A binder for this site on a type II toxin-antitoxin system RelE/ParE family toxin faces a mixed chemical problem. Hydrophobic side chains lie among acidic and basic ones, across helices, strands and loops, so nonpolar surface must be covered without leaving buried polar groups unpaired.

Target sequence: MLIEYLNEELRLLAEDSSYKPKRFHPNLVRAYRKKLDIIITAPNEQSLRSFKSLRLEKLQGDRDGQYSIRLDSQFRLILRFKRVEPHKVAVLIEIVDYH

Starting antibody Fv: VH: QVQLVQSGAEVKKPGASVKVSCKASGYTFTDHFMHWVRQAPGQRLEWMGDIYPGEGVSGYNQKFKGRVTITRDTSASTAYMELSSLRSEDTAVYYCARFPFLPLDSWGQGTLVTVSS VL: DIVMTQSPLSLPVTPGEPASISCRSRQSNDGIFVASLLAWYLQKPGQSPQLLIYKVSNRESGVPDRFSGSGSGTDFTLKISRVEAEDVGVYYCFQIYAGQGTFGGGTKLEIK

The two are predicted to dock like this:
Amino acid sequence: MLIEYLNEELRLLAEDSSYKPKRFHPNLVRAYRKKLDIIITAPNEQSLRSFKSLRLEKLQGDRDGQYSIRLDSQFRLILRFKRVEPHKVAVLIEIVDYH
Amino acid sequence: QVQLVQSGAEVKKPGASVKVSCKASGYTFTDHFMHWVRQAPGQRLEWMGDIYPGEGVSGYNQKFKGRVTITRDTSASTAYMELSSLRSEDTAVYYCARFPFLPLDSWGQGTLVTVSS
Amino acid sequence: DIVMTQSPLSLPVTPGEPASISCRSRQSNDGIFVASLLAWYLQKPGQSPQLLIYKVSNRESGVPDRFSGSGSGTDFTLKISRVEAEDVGVYYCFQIYAGQGTFGGGTKLEIK
Repeated sequence: MLIEYLNEELRLLAEDSSYKPKRFHPNLVRAYRKKLDIIITAPNEQSLRSFKSLRLEKLQGDRDGQYSIRLDSQFRLILRFKRVEPHKVAVLIEIVDYH
Repeated sequence: QVQLVQSGAEVKKPGASVKVSCKASGYTFTDHFMHWVRQAPGQRLEWMGDIYPGEGVSGYNQKFKGRVTITRDTSASTAYMELSSLRSEDTAVYYCARFPFLPLDSWGQGTLVTVSS
Repeated sequence: DIVMTQSPLSLPVTPGEPASISCRSRQSNDGIFVASLLAWYLQKPGQSPQLLIYKVSNRESGVPDRFSGSGSGTDFTLKISRVEAEDVGVYYCFQIYAGQGTFGGGTKLEIK
């Protein structure tokens, strides 16, 4: 899928090897990049359900229409999906502490 | 150090199948896509498909629909590409390649598959 | 469906001179961006391909700084500021889109 970043830090974490985030451990950054590889390679959101490690979950309430994937035991990536024909786009929203 | 070591060259007849192996070392095999790319003599690189070894999820180039099967053995850190119903135009060097992101940043040495009567 | 078109197909260069290779991405129905995911590979004679540039403009570790990538939208360029004899080989652009990988047709760089 194509990637759209709604948060500049999400883009820097993915695309700038020199970027040093203060709030995220290096292990989290590696996990984020690993899961991003899966999203990039996937043809659509349905194919992401084949990857059990993502723990893809549809969210409710204030995040209705959004999804989460697991990065580690503490953090999740919040995203949504849109279609710009013929493209499928994963819109990356933010990394949240999820306890 | 990342290493991808492929199985040896093979000679096949039309209609046969070939299975090429790619043994990975120097990284966590289950965490990264493994890709298969071929190159016929004098031709461009051609992407065949991939696998995510941690979950066994495979994807294929539609050109090869029904002829390519990509698998892995996680205990051996080895990926496999099998091409069936071989034709003379399948004569090529077959590569495995790993990437952590988009780029194919590590390549096997290549496996020559020759299809001749 | 993404089509990756490279030009030129053959590029003879005098040592010490600059070289420029272009890659254009498009779909059969036109107007589609090939985002920041484009990569450049070099295949030297008798070798496996090696990564030069990823995500349009990021140089892979160990790649000389005379190599640079640029581009936006559907048009991308690999530049070599001063060609050296070791730069001989075939250059490919590459990306993955919708679960499909696509290479360009290749550009053969030769020393005059």

All structures and outcomes here are computed predictions, untested by experiment. Antibody residues are marked HC (heavy chain) or LC (light chain) and numbered sequentially along each chain; unmarked residues belong to the target.

Initially, HC Phe33, HC Tyr52, HC Glu55 and HC Val57 gather around Phe51, while HC Asp31 forms a salt bridge with Lys34. The light chain reaches Leu2, Glu15, Ile40, Thr41 and His87. Each candidate is built from and compared with the reference, the best design so far.

The first candidate changes HC phenylalanine 33 to isoleucine, HC glutamate 55 to aspartate, HC phenylalanine 99 to glycine and LC tyrosine 97 to glutamine. It scores far below the reference. It gives up the CDR-H1 ring that covers Ile38, Thr41 and Phe51, and shortens the CDR-H2 side chain that hydrogen bonds to Lys52 and Ser53. No reliable pose emerges to show which loss matters.

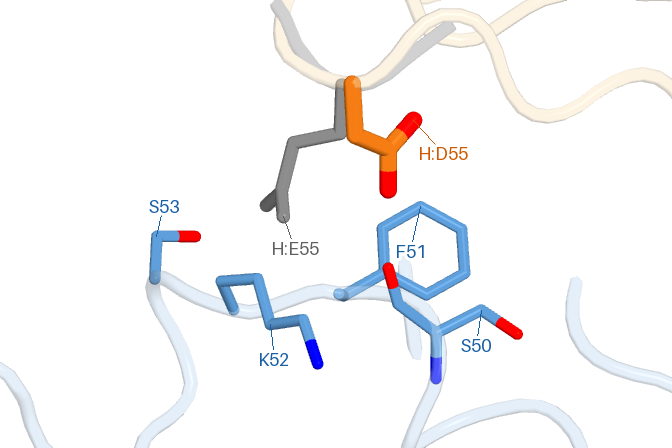
HC glutamate 55 to aspartate is overlaid on the reference pose near Lys52 and Ser53, with the old side chain gray, the new orange and target residues blue. In every panel, a dashed line is a polar contact in that particular model; the text goes by what most predictions agree on, which may be fewer bonds.

Changing HC valine 57 to leucine, HC phenylalanine 99 to asparagine, HC phenylalanine 101 to glutamate and LC tyrosine 97 to asparagine is predicted to diminish binding. In CDR-H3, HC Asn99 gains a hydrogen bond to Asp37, but HC Glu101 retains only Arg33 of the ring's partners, losing Ala14 and Asp37. The pose moves, and hydrogen bonds to His87, Lys52 and Thr41 disappear.

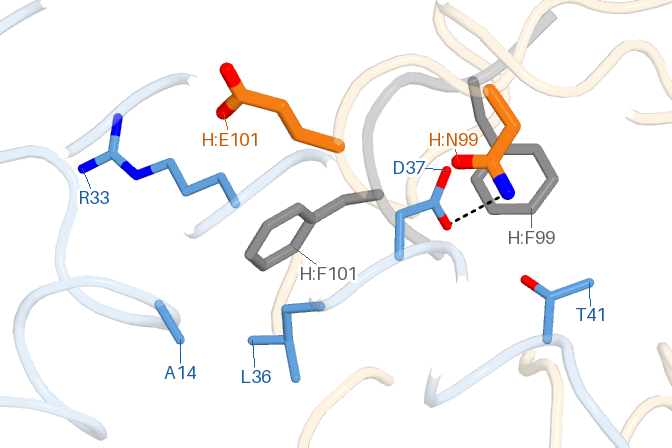
HC phenylalanine 101 to glutamate and HC phenylalanine 99 to asparagine, near Arg33 and Asp37.

A candidate combining HC aspartate 31 to tryptophan, HC valine 57 to glutamate, HC phenylalanine 101 to leucine and LC asparagine 29 to arginine scores far below the reference. It cannot be placed confidently. Removing the CDR-H1 salt bridge to Lys34 and bringing a charge beside Phe51 are both plausible costs.

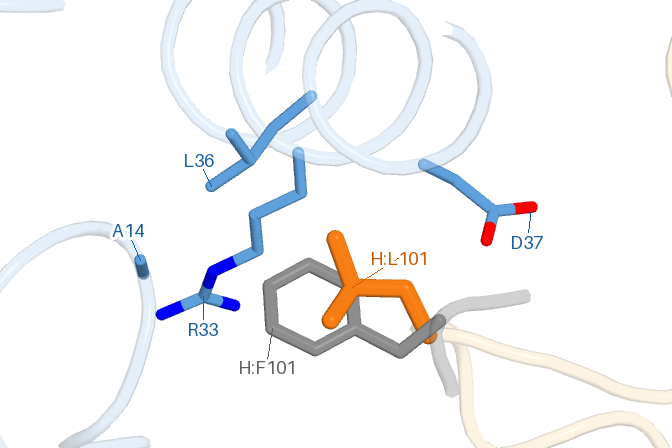
HC phenylalanine 101 to leucine, with Ala14, Arg33 and Asp37.

Together, HC phenylalanine 33 to tyrosine and LC glycine 99 to phenylalanine diminish predicted binding. The new CDR-L3 residue keeps the backbone hydrogen bond to Thr41 and spreads over Ala42, Pro43, Ser47 and Phe51. HC Tyr33, however, loses Ile38 and Phe51, which suggests that the enlarged residues may compete for space.

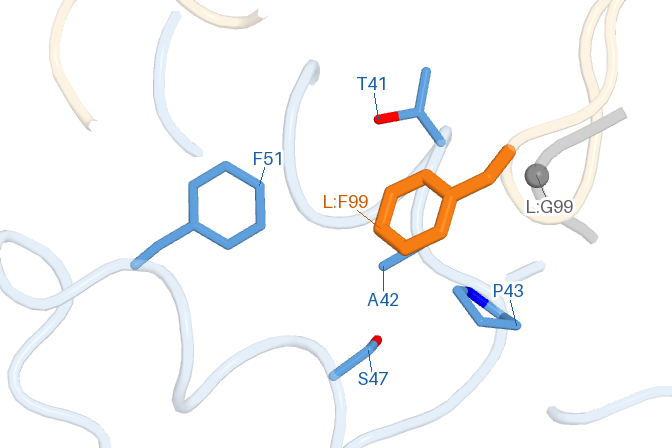
LC glycine 99 to phenylalanine, beside Thr41, Pro43 and Phe51.

With LC isoleucine 32 to tyrosine and LC tyrosine 97 to tryptophan, predicted binding is about unchanged, and the reference stays. CDR-L1 gains packing, including LC Tyr32 against Leu2 and Val89. LC Trp97 still meets Leu2 and His87 but lacks the hydrogen bond to the latter, so gains and losses may cancel.

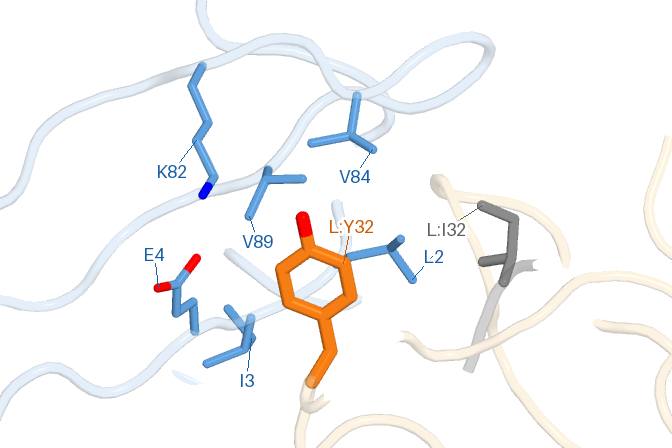
LC isoleucine 32 to tyrosine near Leu2 and Val89, with the reference overlaid on the new pose.

The pairing of HC phenylalanine 33 to leucine with LC asparagine 29 to phenylalanine scores below the reference. LC Phe29 gives CDR-L1 a new contact with His87, while HC Leu33 rests on Asp37 and Thr41 and leaves Ile38 and Phe51. Leucine is hydrophobic but appears to lack the ring's reach.

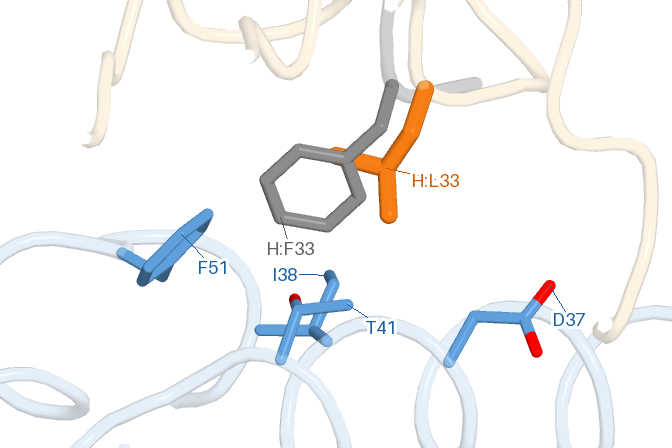
HC phenylalanine 33 to leucine, among Asp37, Ile38, Thr41 and Phe51.

Changing HC glutamate 55 to methionine, LC serine 36 to asparagine, LC tyrosine 54 to arginine and LC alanine 98 to arginine is predicted to diminish binding greatly. Methionine cannot reproduce the carboxylate's hydrogen bonds to Lys52 and Ser53. The arginines, in the framework and CDR-L3, may also contribute, but there is no dependable pose to consult.

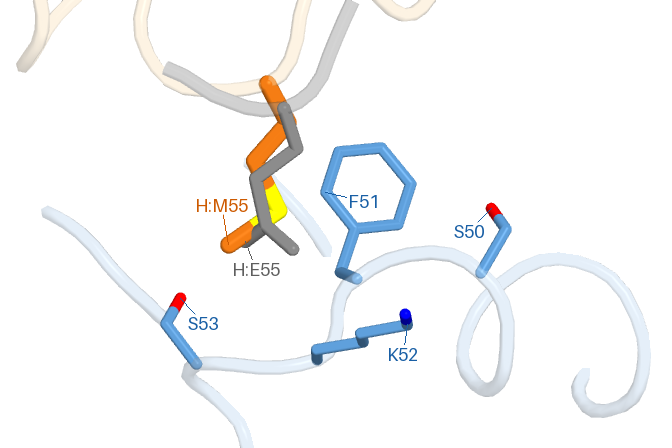
HC glutamate 55 to methionine, with Phe51, Lys52 and Ser53.

Two CDR-L3 replacements, LC isoleucine 96 to leucine and LC alanine 98 to glutamate, are predicted to boost binding. Both original residues only graze the target. LC Leu96 now packs against Thr41, and LC Glu98 engages Lys88 through a salt bridge and a hydrogen bond to its backbone. Closer fit and charge pairing may both help, and this candidate becomes the reference.

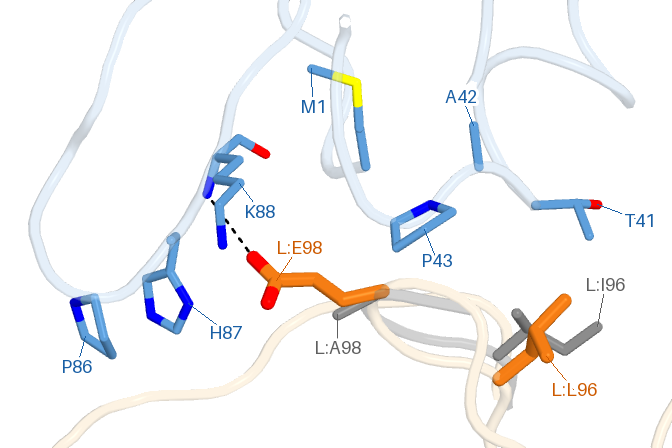
LC alanine 98 to glutamate and LC isoleucine 96 to leucine, near Thr41 and Lys88.

A candidate carrying HC tyrosine 52 to methionine, HC glutamate 55 to asparagine, LC alanine 35 to glycine and LC serine 36 to glutamine scores far below the new reference. Its placement is uncertain. A likely reason is that CDR-H2 gives up both its ring against Ile38 and Phe51 and its carboxylate at Lys52 and Ser53.

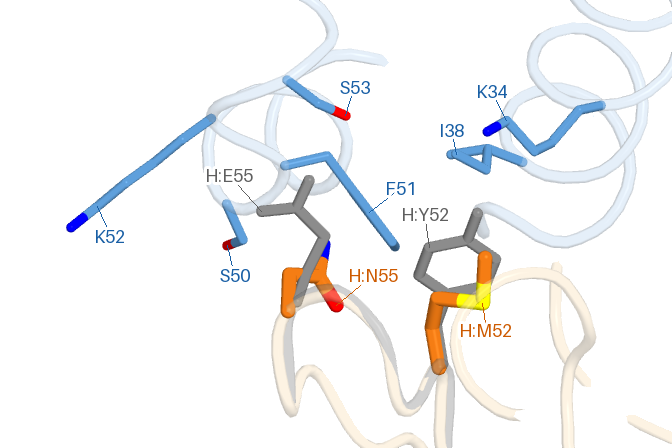
HC glutamate 55 to asparagine and HC tyrosine 52 to methionine, overlaid on the reference pose near Ile38, Phe51 and Ser53.

Combining HC phenylalanine 33 to leucine, HC tyrosine 52 to phenylalanine, HC valine 57 to proline and LC leucine 96 to phenylalanine sharply diminishes predicted binding. The antibody shifts, and HC Leu33 again loses Ile38 and Phe51. The other replaced positions keep their partners, so contacts alone hardly explain so large a drop; proline may strain CDR-H2.

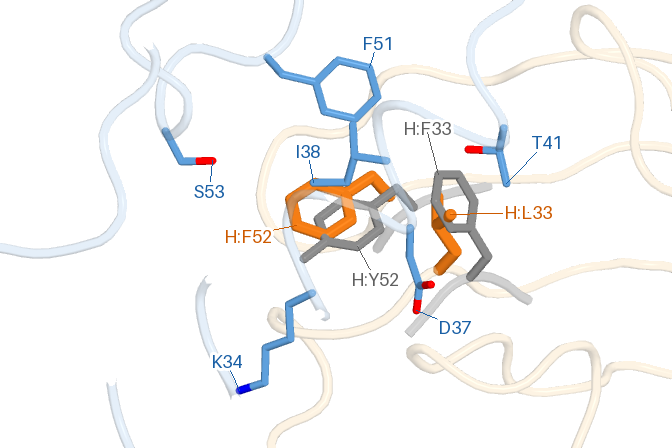
HC phenylalanine 33 to leucine and HC tyrosine 52 to phenylalanine, with Ile38 and Phe51.

With HC valine 57 to methionine and LC glycine 99 to tyrosine, the candidate scores far below the reference. HC Met57 keeps Ser50 and Phe51, and LC Tyr99 adds packing from Thr41 to Pro43, while HC Phe33 loses a contact it has with Asp37 in the reference. These changes leave the drop largely unexplained, although a ring at LC position 99 again accompanies a poorer result.

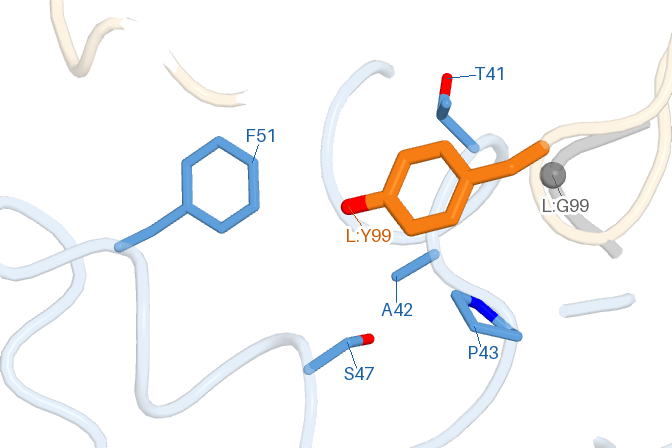
LC glycine 99 to tyrosine, beside Thr41, Ala42 and Pro43.

Changing HC tyrosine 52 to aspartate and HC phenylalanine 101 to tryptophan is predicted to diminish binding severely. In the reference, HC Tyr52 covers Ile38 and Phe51, and HC Phe101 lies against Asp37 and Ile40. No trustworthy pose results, but a carboxylate facing the nonpolar Ile38 and Phe51 would probably be costly to desolvate.

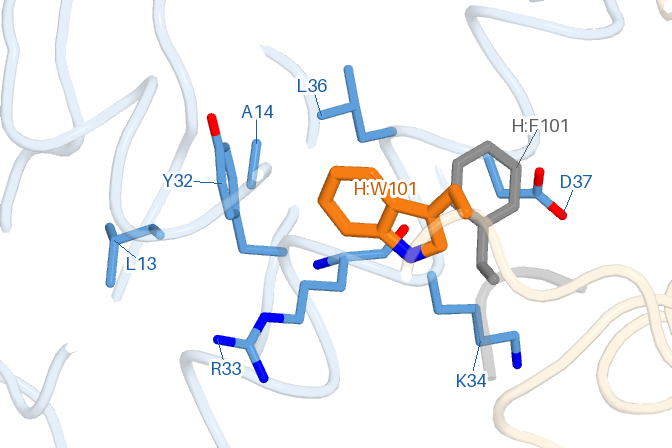
HC phenylalanine 101 to tryptophan, with Ala14, Arg33 and Asp37.

The candidate with HC valine 57 to tyrosine and LC valine 34 to serine scores below the reference. HC Tyr57 keeps Ser50 and Phe51 and adds Ser47, while LC position 34 trades a glancing contact with His87 for one with Leu2. The contacts offer no clear cause.

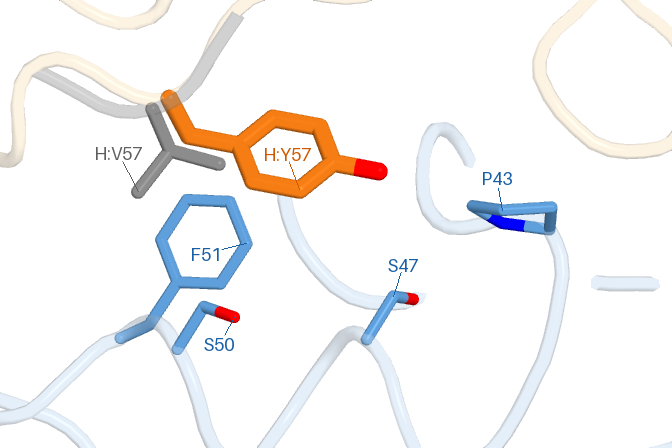
HC valine 57 to tyrosine, near Ser47, Ser50 and Phe51.

Combining HC valine 57 to isoleucine, HC phenylalanine 101 to tryptophan, LC phenylalanine 33 to asparagine and LC alanine 35 to serine is predicted to boost binding. HC Ile57 retains Ser50 and Phe51, and HC Trp101 meets Ala14 and Arg33 in place of Asp37 and Ile40. In CDR-L1, LC position 33 moves from brushing His87 to skirting the strand from Ile3 to Tyr5. LC Ser35, where alanine has no steady partner, pairs its backbone with that of Ile3 and hydrogen bonds to Glu15. This may anchor the loop, though no replacement is tested alone. All four enter the reference.

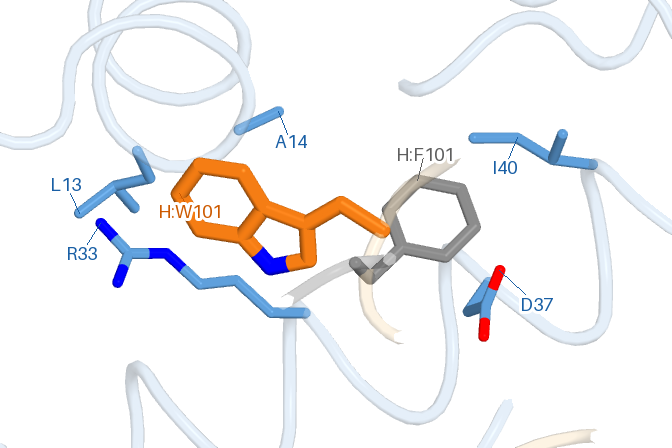
HC phenylalanine 101 to tryptophan, among Ala14, Arg33, Asp37 and Ile40.

Changing HC tyrosine 52 to phenylalanine and LC leucine 37 to asparagine gives a candidate roughly level with the reference, and neither replacement is kept. HC Phe52 still covers Ile38 and Phe51 and adds Lys34, suggesting that the hydroxyl is dispensable. LC Asn37 in CDR-L1 largely releases Ile40, which HC Trp101 picks up.

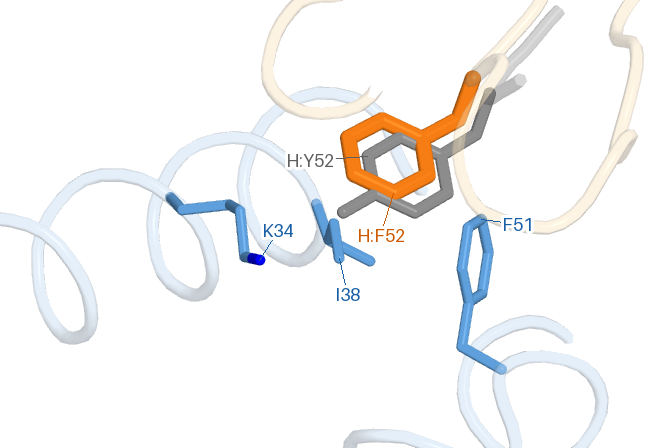
HC tyrosine 52 to phenylalanine, beside Lys34, Ile38 and Phe51.

In CDR-L1, LC serine 28 to tyrosine and LC asparagine 29 to serine leave predicted binding about the same, and the reference stands. The backbone hydrogen bond to His87 passes from LC position 28 to LC Ser29. LC Tyr28 packs against His87, while LC Ile32 loses its packing there and LC Glu98 its packing with Lys88, apparently an even exchange.

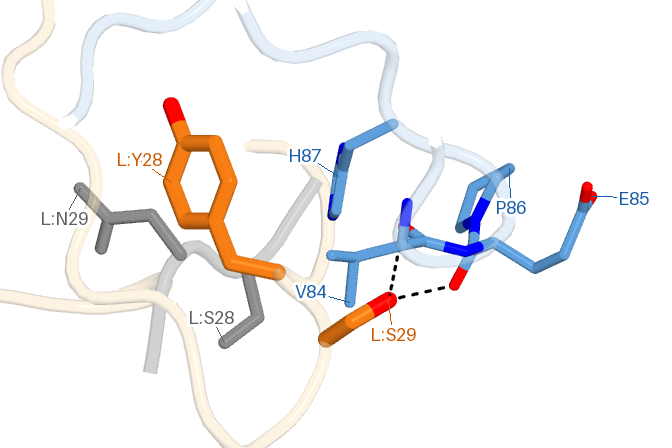
LC asparagine 29 to serine and LC serine 28 to tyrosine near Pro86 and His87, with the reference overlaid on the new pose.

The best design overall scores far above the start and has a confidently predicted interface. It carries HC Ile57, HC Trp101, LC Asn33, LC Ser35, LC Leu96 and LC Glu98.

Final Fv: VH: QVQLVQSGAEVKKPGASVKVSCKASGYTFTDHFMHWVRQAPGQRLEWMGDIYPGEGISGYNQKFKGRVTITRDTSASTAYMELSSLRSEDTAVYYCARFPWLPLDSWGQGTLVTVSS VL: DIVMTQSPLSLPVTPGEPASISCRSRQSNDGINVSSLLAWYLQKPGQSPQLLIYKVSNRESGVPDRFSGSGSGTDFTLKISRVEAEDVGVYYCFQLYEGQGTFGGGTKLEIK

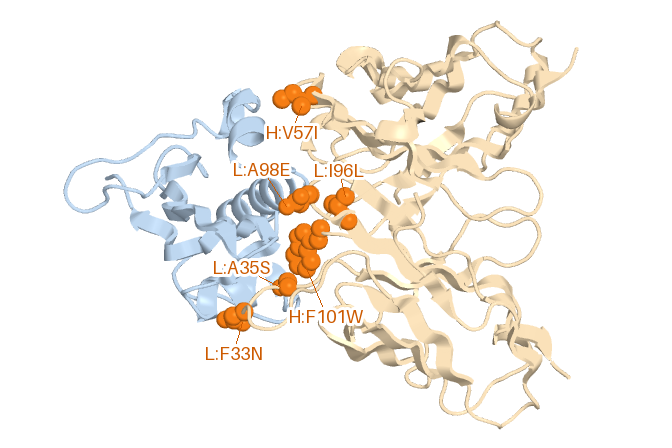
The final complex, with the target pale blue, the binder pale orange and side chains that differ from the start as orange spheres.

The predictions favor aromatic cover over Ile38 and Phe51: phenylalanine at HC position 33 and tyrosine or phenylalanine at HC position 52, with a compact branched residue, valine or isoleucine, at HC position 57. Carboxylates surround this patch, with HC Asp31 at Lys34, HC Glu55 at the backbone of Lys52 and Ser53, and LC Glu98 at Lys88. The favored design also places an aromatic ring at HC position 101 against Ala14 and Arg33, leucine at LC position 96 against Thr41, and serine at LC position 35 beside Ile3 and Glu15. Around His87, where LC Tyr97 and CDR-L1 meet, several arrangements appear acceptable.

The predictions argue against losing the ring at HC position 33 or 52, replacing HC Glu55, or putting a bulky ring in place of LC Gly99, although each warning rests on combined replacements. Extra packing alone does not reliably help. Predicted binding improves in the candidates that keep the aromatic center and add well-matched polar contacts at its edge.